Designing a minibinder against Marichromatium Cas2

The starting design is a 75-residue minibinder with one helix and four strands, modeled against the CRISPR-associated endoribonuclease Cas2 from Marichromatium. Every structure and effect described here is a prediction, with no binding measurements behind it.

Target sequence: MARKQLFLLAYDIADDGRRNRVHREATDLGIALQYSVFLIPATVAEIDRFVVLIGGIIDQRADDIRVYPLPSRLEVWRRGRQSLPAGMALEMDGPLGDAVSRLVGNRELD

Starting binder: DLAREIAEKVMDALDKKGIDDWIIIIGIDPEKNVITIIIITPPDKDDPNKINVLIIIIVGDKIFVFPFVKNSPPQ

Here is the predicted structure of the unmutated complex.
Amino acid sequence: MARKQLFLLAYDIADDGRRNRVHREATDLGIALQYSVFLIPATVAEIDRFVVLIGGIIDQRADDIRVYPLPSRLEVWRRGRQSLPAGMALEMDGPLGDAVSRLVGNRELD
Amino acid sequence: DLAREIAEKVMDALDKKGIDDWIIIIGIDPEKNVITIIIITPPDKDDPNKINVLIIIIVGDKIFVFPFVKNSPPQ
């Protein structure tokens, strides 16, 4: 079984209905960093299945979806706590959100 | 220490552009010799659904830049 790693999902979907469906699927798997940007902990197999799923939802000619693998060690720098959607704040209350908040909080004042 | 050097240069560039709200995420994977840099800035206030994400991936000596779409209208 492949180990879990982190993926960044970013999308720009033209239609409201398709965008809402992709957002639901993304929210089930990961944490929103911005409106259409998600951090997804998954194995390669799990992310591949996700890509197939959203491929059936999107319009390949109108929509832009990108998935990037991330290294296992992340360092986060942040200035001015702004622009995060309210849903992102709620999703950050879980164990992954706790870890991210500690990293951001420790570096926010520098 | 490499992540800090990269972050400092990104912060300087953002400061010179007058951008004072941002998130910088840097990941280093020594097994694959990959450095990932993600820069997230606030959405355009005229279009709150625009995504301002810049992704830079460094593999060995090669640098790949993936600006993510800023022009898709909300619907």

The binder's first strand pairs with a target strand, forming backbone hydrogen bonds to target R73, E75, W77 and R79. Binder A7 and M11, on the helix, rest against target W77. The other strands cover the target's sheet, including L8, L33 and Y68. Each design below edits the baseline, the best binder so far, which is initially this one.

1. I40V shortens a second-strand residue touching target L33 and Q34, while F68W enlarges a fourth-strand ring lying on target A10, Y11, D12, D64 and R66. When the pair is modeled, the complex is essentially unaffected, and the baseline stays. The pose shifts and V40 reaches only Q34, while W68 keeps the same partners, suggesting that extra ring area adds little.

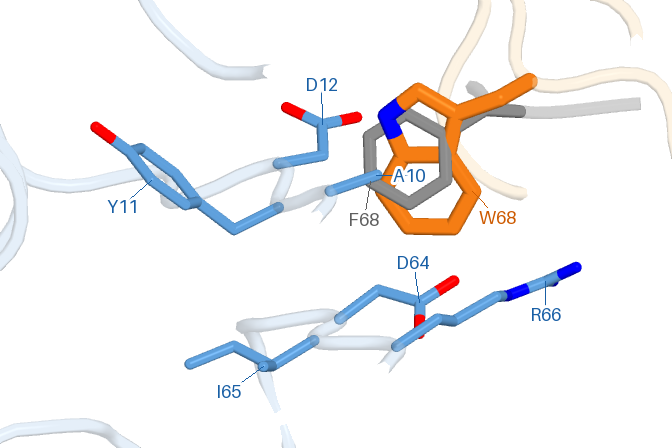
F68W beside target A10, Y11, D12 and R66, with the old side chain gray, the new one orange and target residues blue. Only one of the repeated predictions is pictured each time, with dashes for its possible hydrogen bonds; the discussion ignores those that don't recur across predictions.

2. I25M and G27V alter the first strand, where I25 packs against target L74 and V76 and G27 grazes P71, R73 and L74. They come with E31D, in a loop without steady target contact, and I38P, which replaces a contact with target L8. The predicted effect on binding is strongly unfavorable, and the edits are dropped. No reliable pose emerges. Proline may disrupt the second strand, or valine may crowd the space glycine left open.

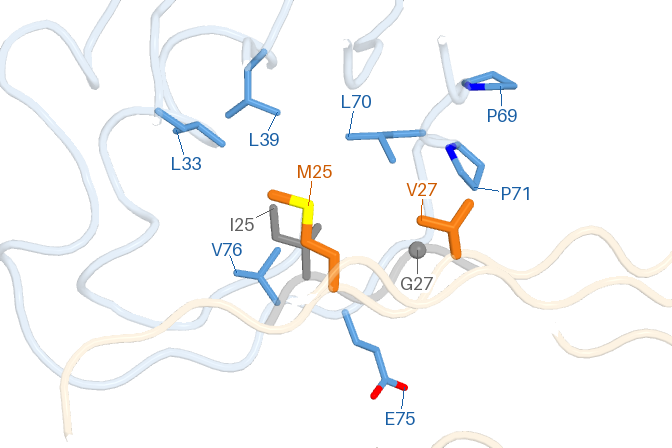
I25M and G27V near target L33, L39, P71 and V76.

3. Consider K70I, in the fourth strand, and N71T, in the following loop, where neither original residue holds a steady target contact. Together they help predicted binding greatly and become the baseline. I70 packs against target D12 and S36, T71 hydrogen-bonds to D12 through backbone and side chain, and binder I51 gains target Y35. The pair appears to anchor a previously loose segment, though the credit cannot be divided.

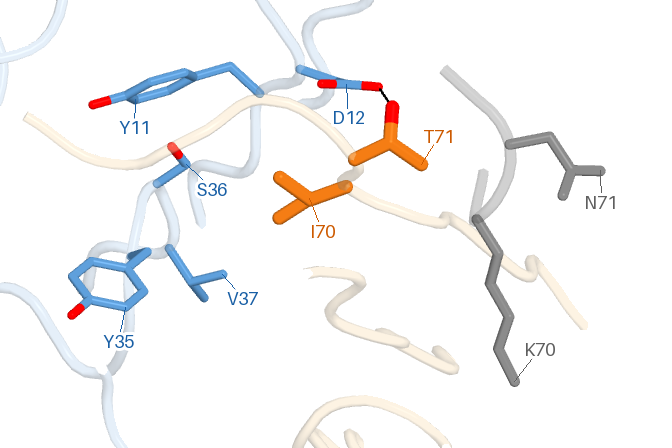
K70I and N71T near target D12, Y35 and S36, with the earlier binder overlaid on the variant's pose.

4. W22Q replaces a first-strand ring spanning target W77, R78 and R79, and P73D changes a loop residue whose backbone bonds to target R19. The prediction places this design below the baseline, which stands. Q22 keeps the backbone bond to R79 but packs only there, while D73 touches target Y35 and bonds to S36. Binder I24 also loses its packing on W77, so reduced cover of that ring is a plausible cost.

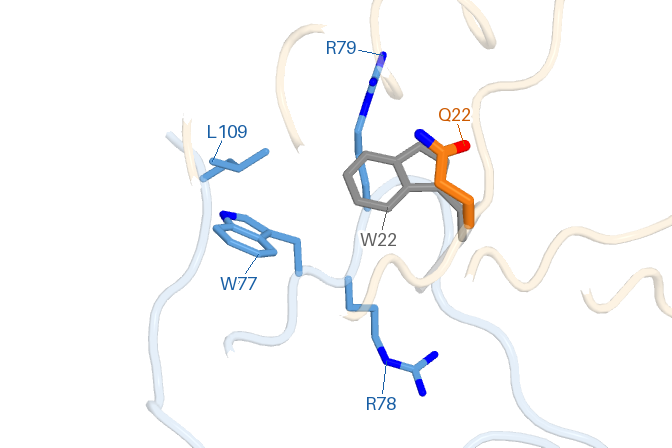
W22Q beside target W77, R78 and R79.

5. D21E lengthens a loop residue touching target G80, and I70V trims the side chain against target D12 and S36. In the model, the complex is greatly destabilized, so neither is kept. E21 still touches G80, but V70 only brushes its neighbors, and binder F68 loses target Y11 and D64. Valine may be too short to seat this region.

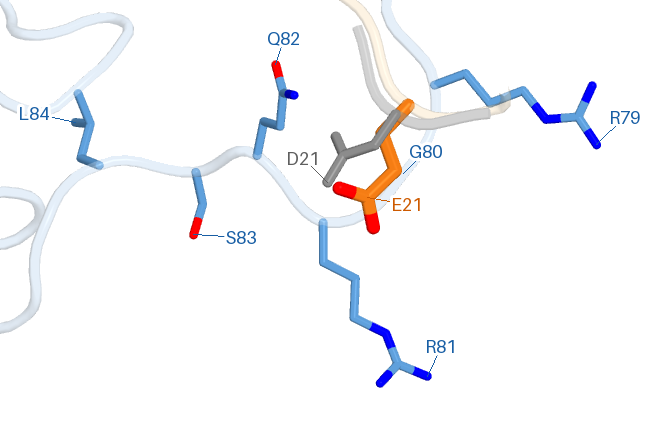
D21E beside target R79, G80, R81 and Q82.

6. A3K and K9I edit the helix, where A3 grazes target E75 and W77 and K9 has no steady contact. I26V changes a residue backbone-bonded to target E75, and F66K one resting on target Y68. The computed effect on binding is favorable, and all four enter the baseline. K3 forms a salt bridge with E75, V26 keeps its bond and packs on W77, K66 still meets Y68, and I9 stays clear of the target. Charge pairing and added packing could both contribute.

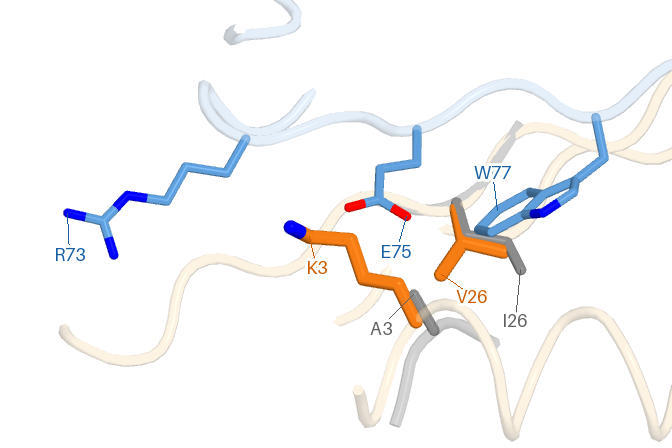
I26V and A3K near target R73, E75 and W77.

7. Take D20E, at a loop position skimming target R79 and G80, with K66F, which restores phenylalanine where lysine packs on target Y68. The pair hurts predicted binding and is set aside. E20 remains marginal, while F66 hardly reaches Y68. Lysine's flexible chain may fit this pose better, although the edits are not tested separately.

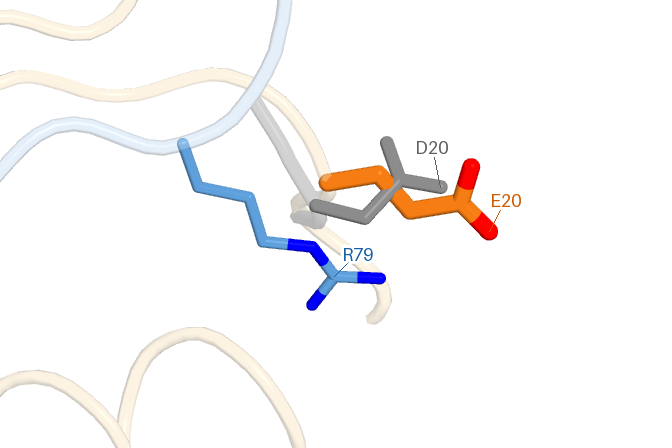
D20E beside target R79.

8. K3P replaces the helix lysine paired with target E75, and P30R changes a loop residue grazing target R73. The design is predicted to be about level with the baseline, which is retained. P3 packs on E75 without a salt bridge, and R30 finds no steady partner. The charge pair therefore looks dispensable.

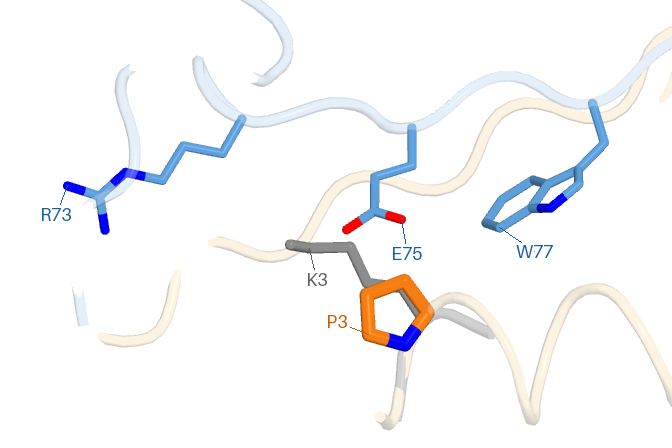
K3P near target R73, E75 and W77.

9. A7W and I23Y enlarge residues touching target W77 and target L33 and R78, respectively. T71Y and Q75T change tail residues hydrogen-bonded to target D12 and Y35. Modeling the set greatly destabilizes the complex, and it is discarded. With no dependable pose, the cause is uncertain, but large rings at already packed positions may overfill the interface.

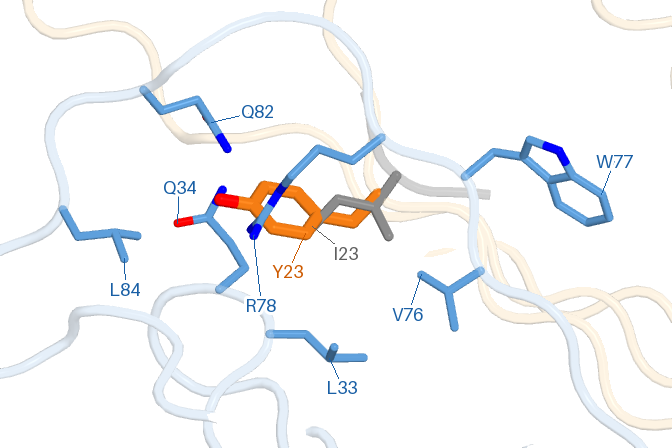
I23Y near target L33, Q34 and R78, with the variant overlaid on the earlier design's pose.

10. R4Y removes a helix charge close to target R107, and D21Y changes the contact with target G80. I28Q alters a residue backbone-bonded to target R73, and I70F enlarges the contact with target D12 and S36. The predicted effect is strongly unfavorable, leaving the baseline unchanged. The model settles on no clear arrangement. Phenylalanine may fit poorly at position 70, but any benefit or harm from individual edits is hidden.

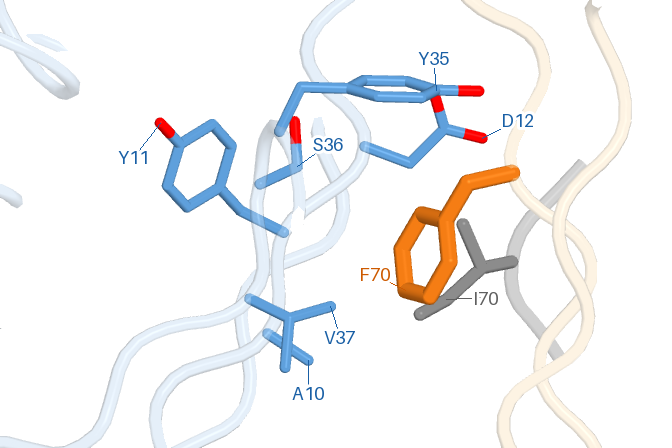
I70F near target Y11, D12, Y35 and S36.

11. Consider G27D, at the first-strand glycine grazing target P71, R73 and L74, with P42H, in a loop brushing target Q34. They hurt predicted binding badly and are not kept. Again no pose is trustworthy. Together with design 2, this suggests little room for a side chain at position 27, though both designs carry other edits.

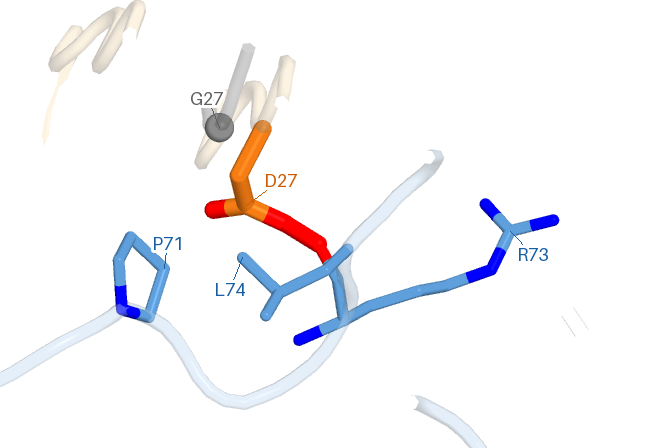
G27D beside target P71, R73 and L74.

12. T71Y and S72I replace tail hydroxyl residues that hydrogen-bond to target D12, with S72 also bonding to the backbone of target I13. The prediction puts this design roughly level with the baseline, so it is not adopted. Y71 retains the backbone bond to D12, while I72 and binder I70 pack on target Y35. Nonpolar contact may offset the lost bonds, and T71Y alone seems unlikely to explain design 9.

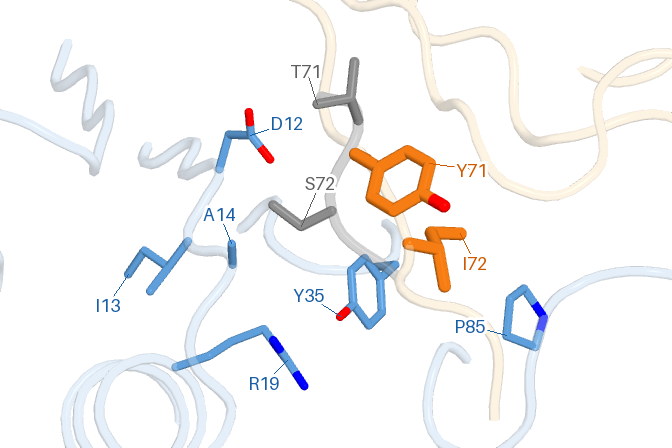
S72I and T71Y near target D12, I13, R19 and Y35.

13. I25M changes the first-strand contact with target L74 and V76, and I70V shortens the contact with target D12 and S36. When both are modeled, the complex is greatly destabilized, and the baseline holds. M25 additionally reaches target L33 and L39, but binder I28 loses its backbone bond to target R73, and V70 packs only on S36. Methionine may pry the paired strands apart, while valine again seems to underfill its site.

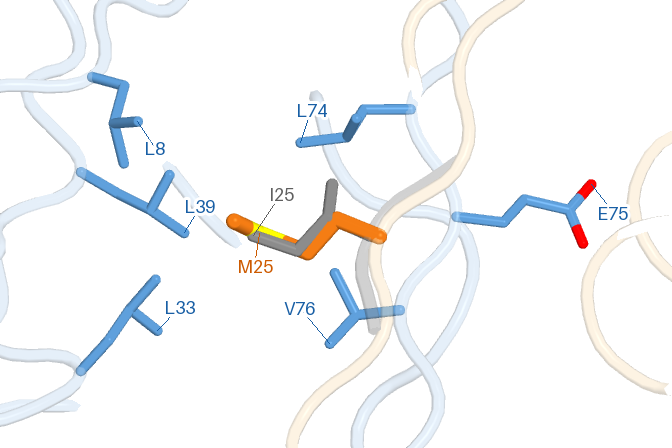
I25M among target L33, L39, L74 and V76.

14. D20L changes the loop residue skimming target R79 and G80, and P74V replaces a tail contact with target Y35. The computed effect on binding is about neutral, and neither carries forward. L20 packs on R79 and V74 loses steady contact, while binder I70 and S72 take up Y35 and loosen the grip on target D12. These gains and losses appear to cancel.

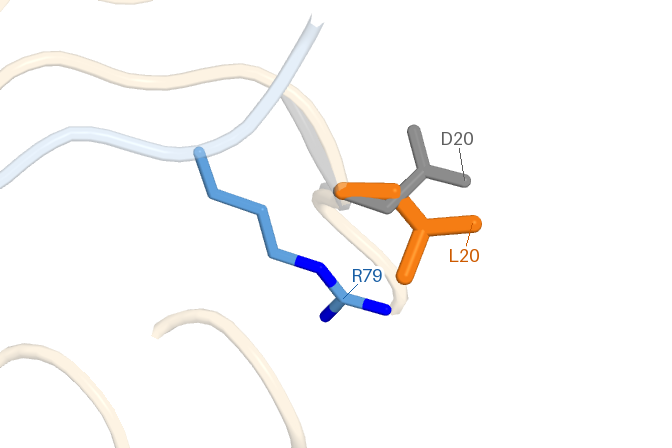
D20L beside target R79.

15. Take I40Q, which puts a polar group where isoleucine touches target L33 and Q34, with F68W, at the ring over target A10, Y11, D64 and R66. The pair hurts predicted binding and is dropped. Q40 bonds to Q34 but leaves L33, W68 adds target D12, and binder I55 loses target L8. Since F68W was tolerated alongside valine in design 1, on an earlier baseline, polarity at position 40 is the likelier cost.

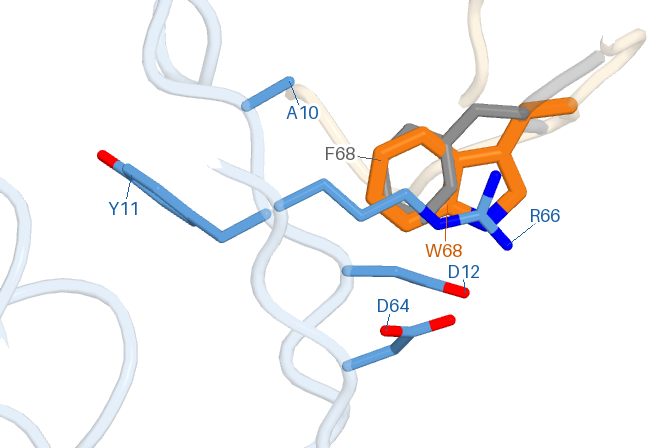
F68W over target A10, Y11, D12, D64 and R66.

16. I24W enlarges a first-strand residue that packs on and backbone-bonds to target W77, and Q75M changes the last residue, backbone-bonded to target Y35. The prediction falls far below the baseline, which remains. W24 keeps both interactions and M75 swaps its bond for packing, but binder A7 and M11 lose W77. The larger ring probably displaces the helix from that site.

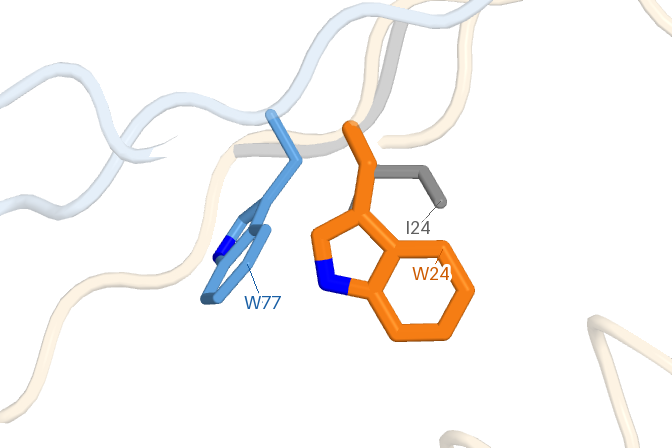
I24W beside target W77.

17. D20Y places a ring where aspartate skims target R79 and G80, and S72A removes the hydroxyl from a residue bonded to target D12 and I13. In the model, the complex is largely unaffected, and the baseline is kept. Y20 packs on R79, and A72 trades its hydrogen bonds for contact with target Y35. As in design 12, the tail seems able to exchange one kind of contact for another.

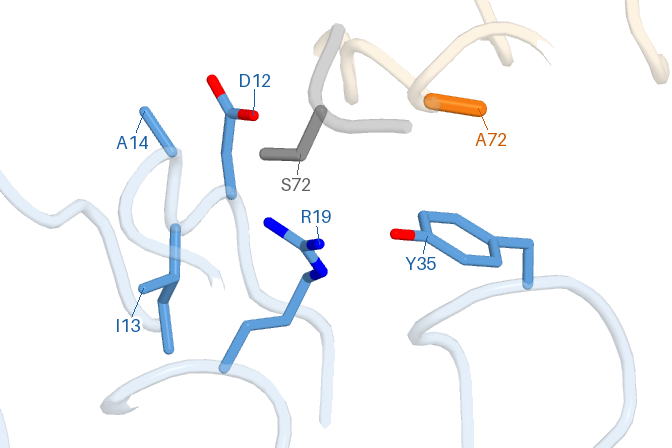
S72A near target D12, I13, R19 and Y35.

The best binder overall is design 6, which carries A3K, K9I, I26V, F66K, K70I and N71T. It is predicted to bind far better than the start, with a confidently modeled interface.

Final binder: DLKREIAEIVMDALDKKGIDDWIIIVGIDPEKNVITIIIITPPDKDDPNKINVLIIIIVGDKIFVKPFVITSPPQ

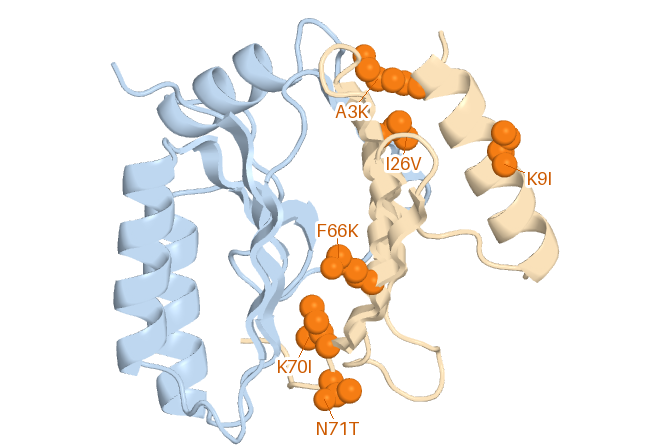
The final complex, with the target pale blue, the binder pale orange and side chains that differ from the start as orange spheres.

The predictions favor an intact backbone pairing with target R73 through R79, with W77 enclosed by binder A7, M11, W22, I24 and V26. Across the target's sheet they favor nonpolar side chains at binder positions 25, 38, 40 and 55, an aromatic ring at 68, and possibly lysine at 66. The largest predicted gain comes with I70 and T71 at target D12 and S36. Isoleucine appears to be the size that fits at 70, while the tail beyond it can trade hydrogen bonds for packing on target Y35. Binder positions 3 and 20 also look permissive.

The models argue against extra bulk at binder positions 7 and 24, methionine at 25, replacing G27, proline at 38, glutamine at 22 or 40, and valine or phenylalanine at 70. Each of these was tried only alongside other edits, so the individual cautions remain inferences.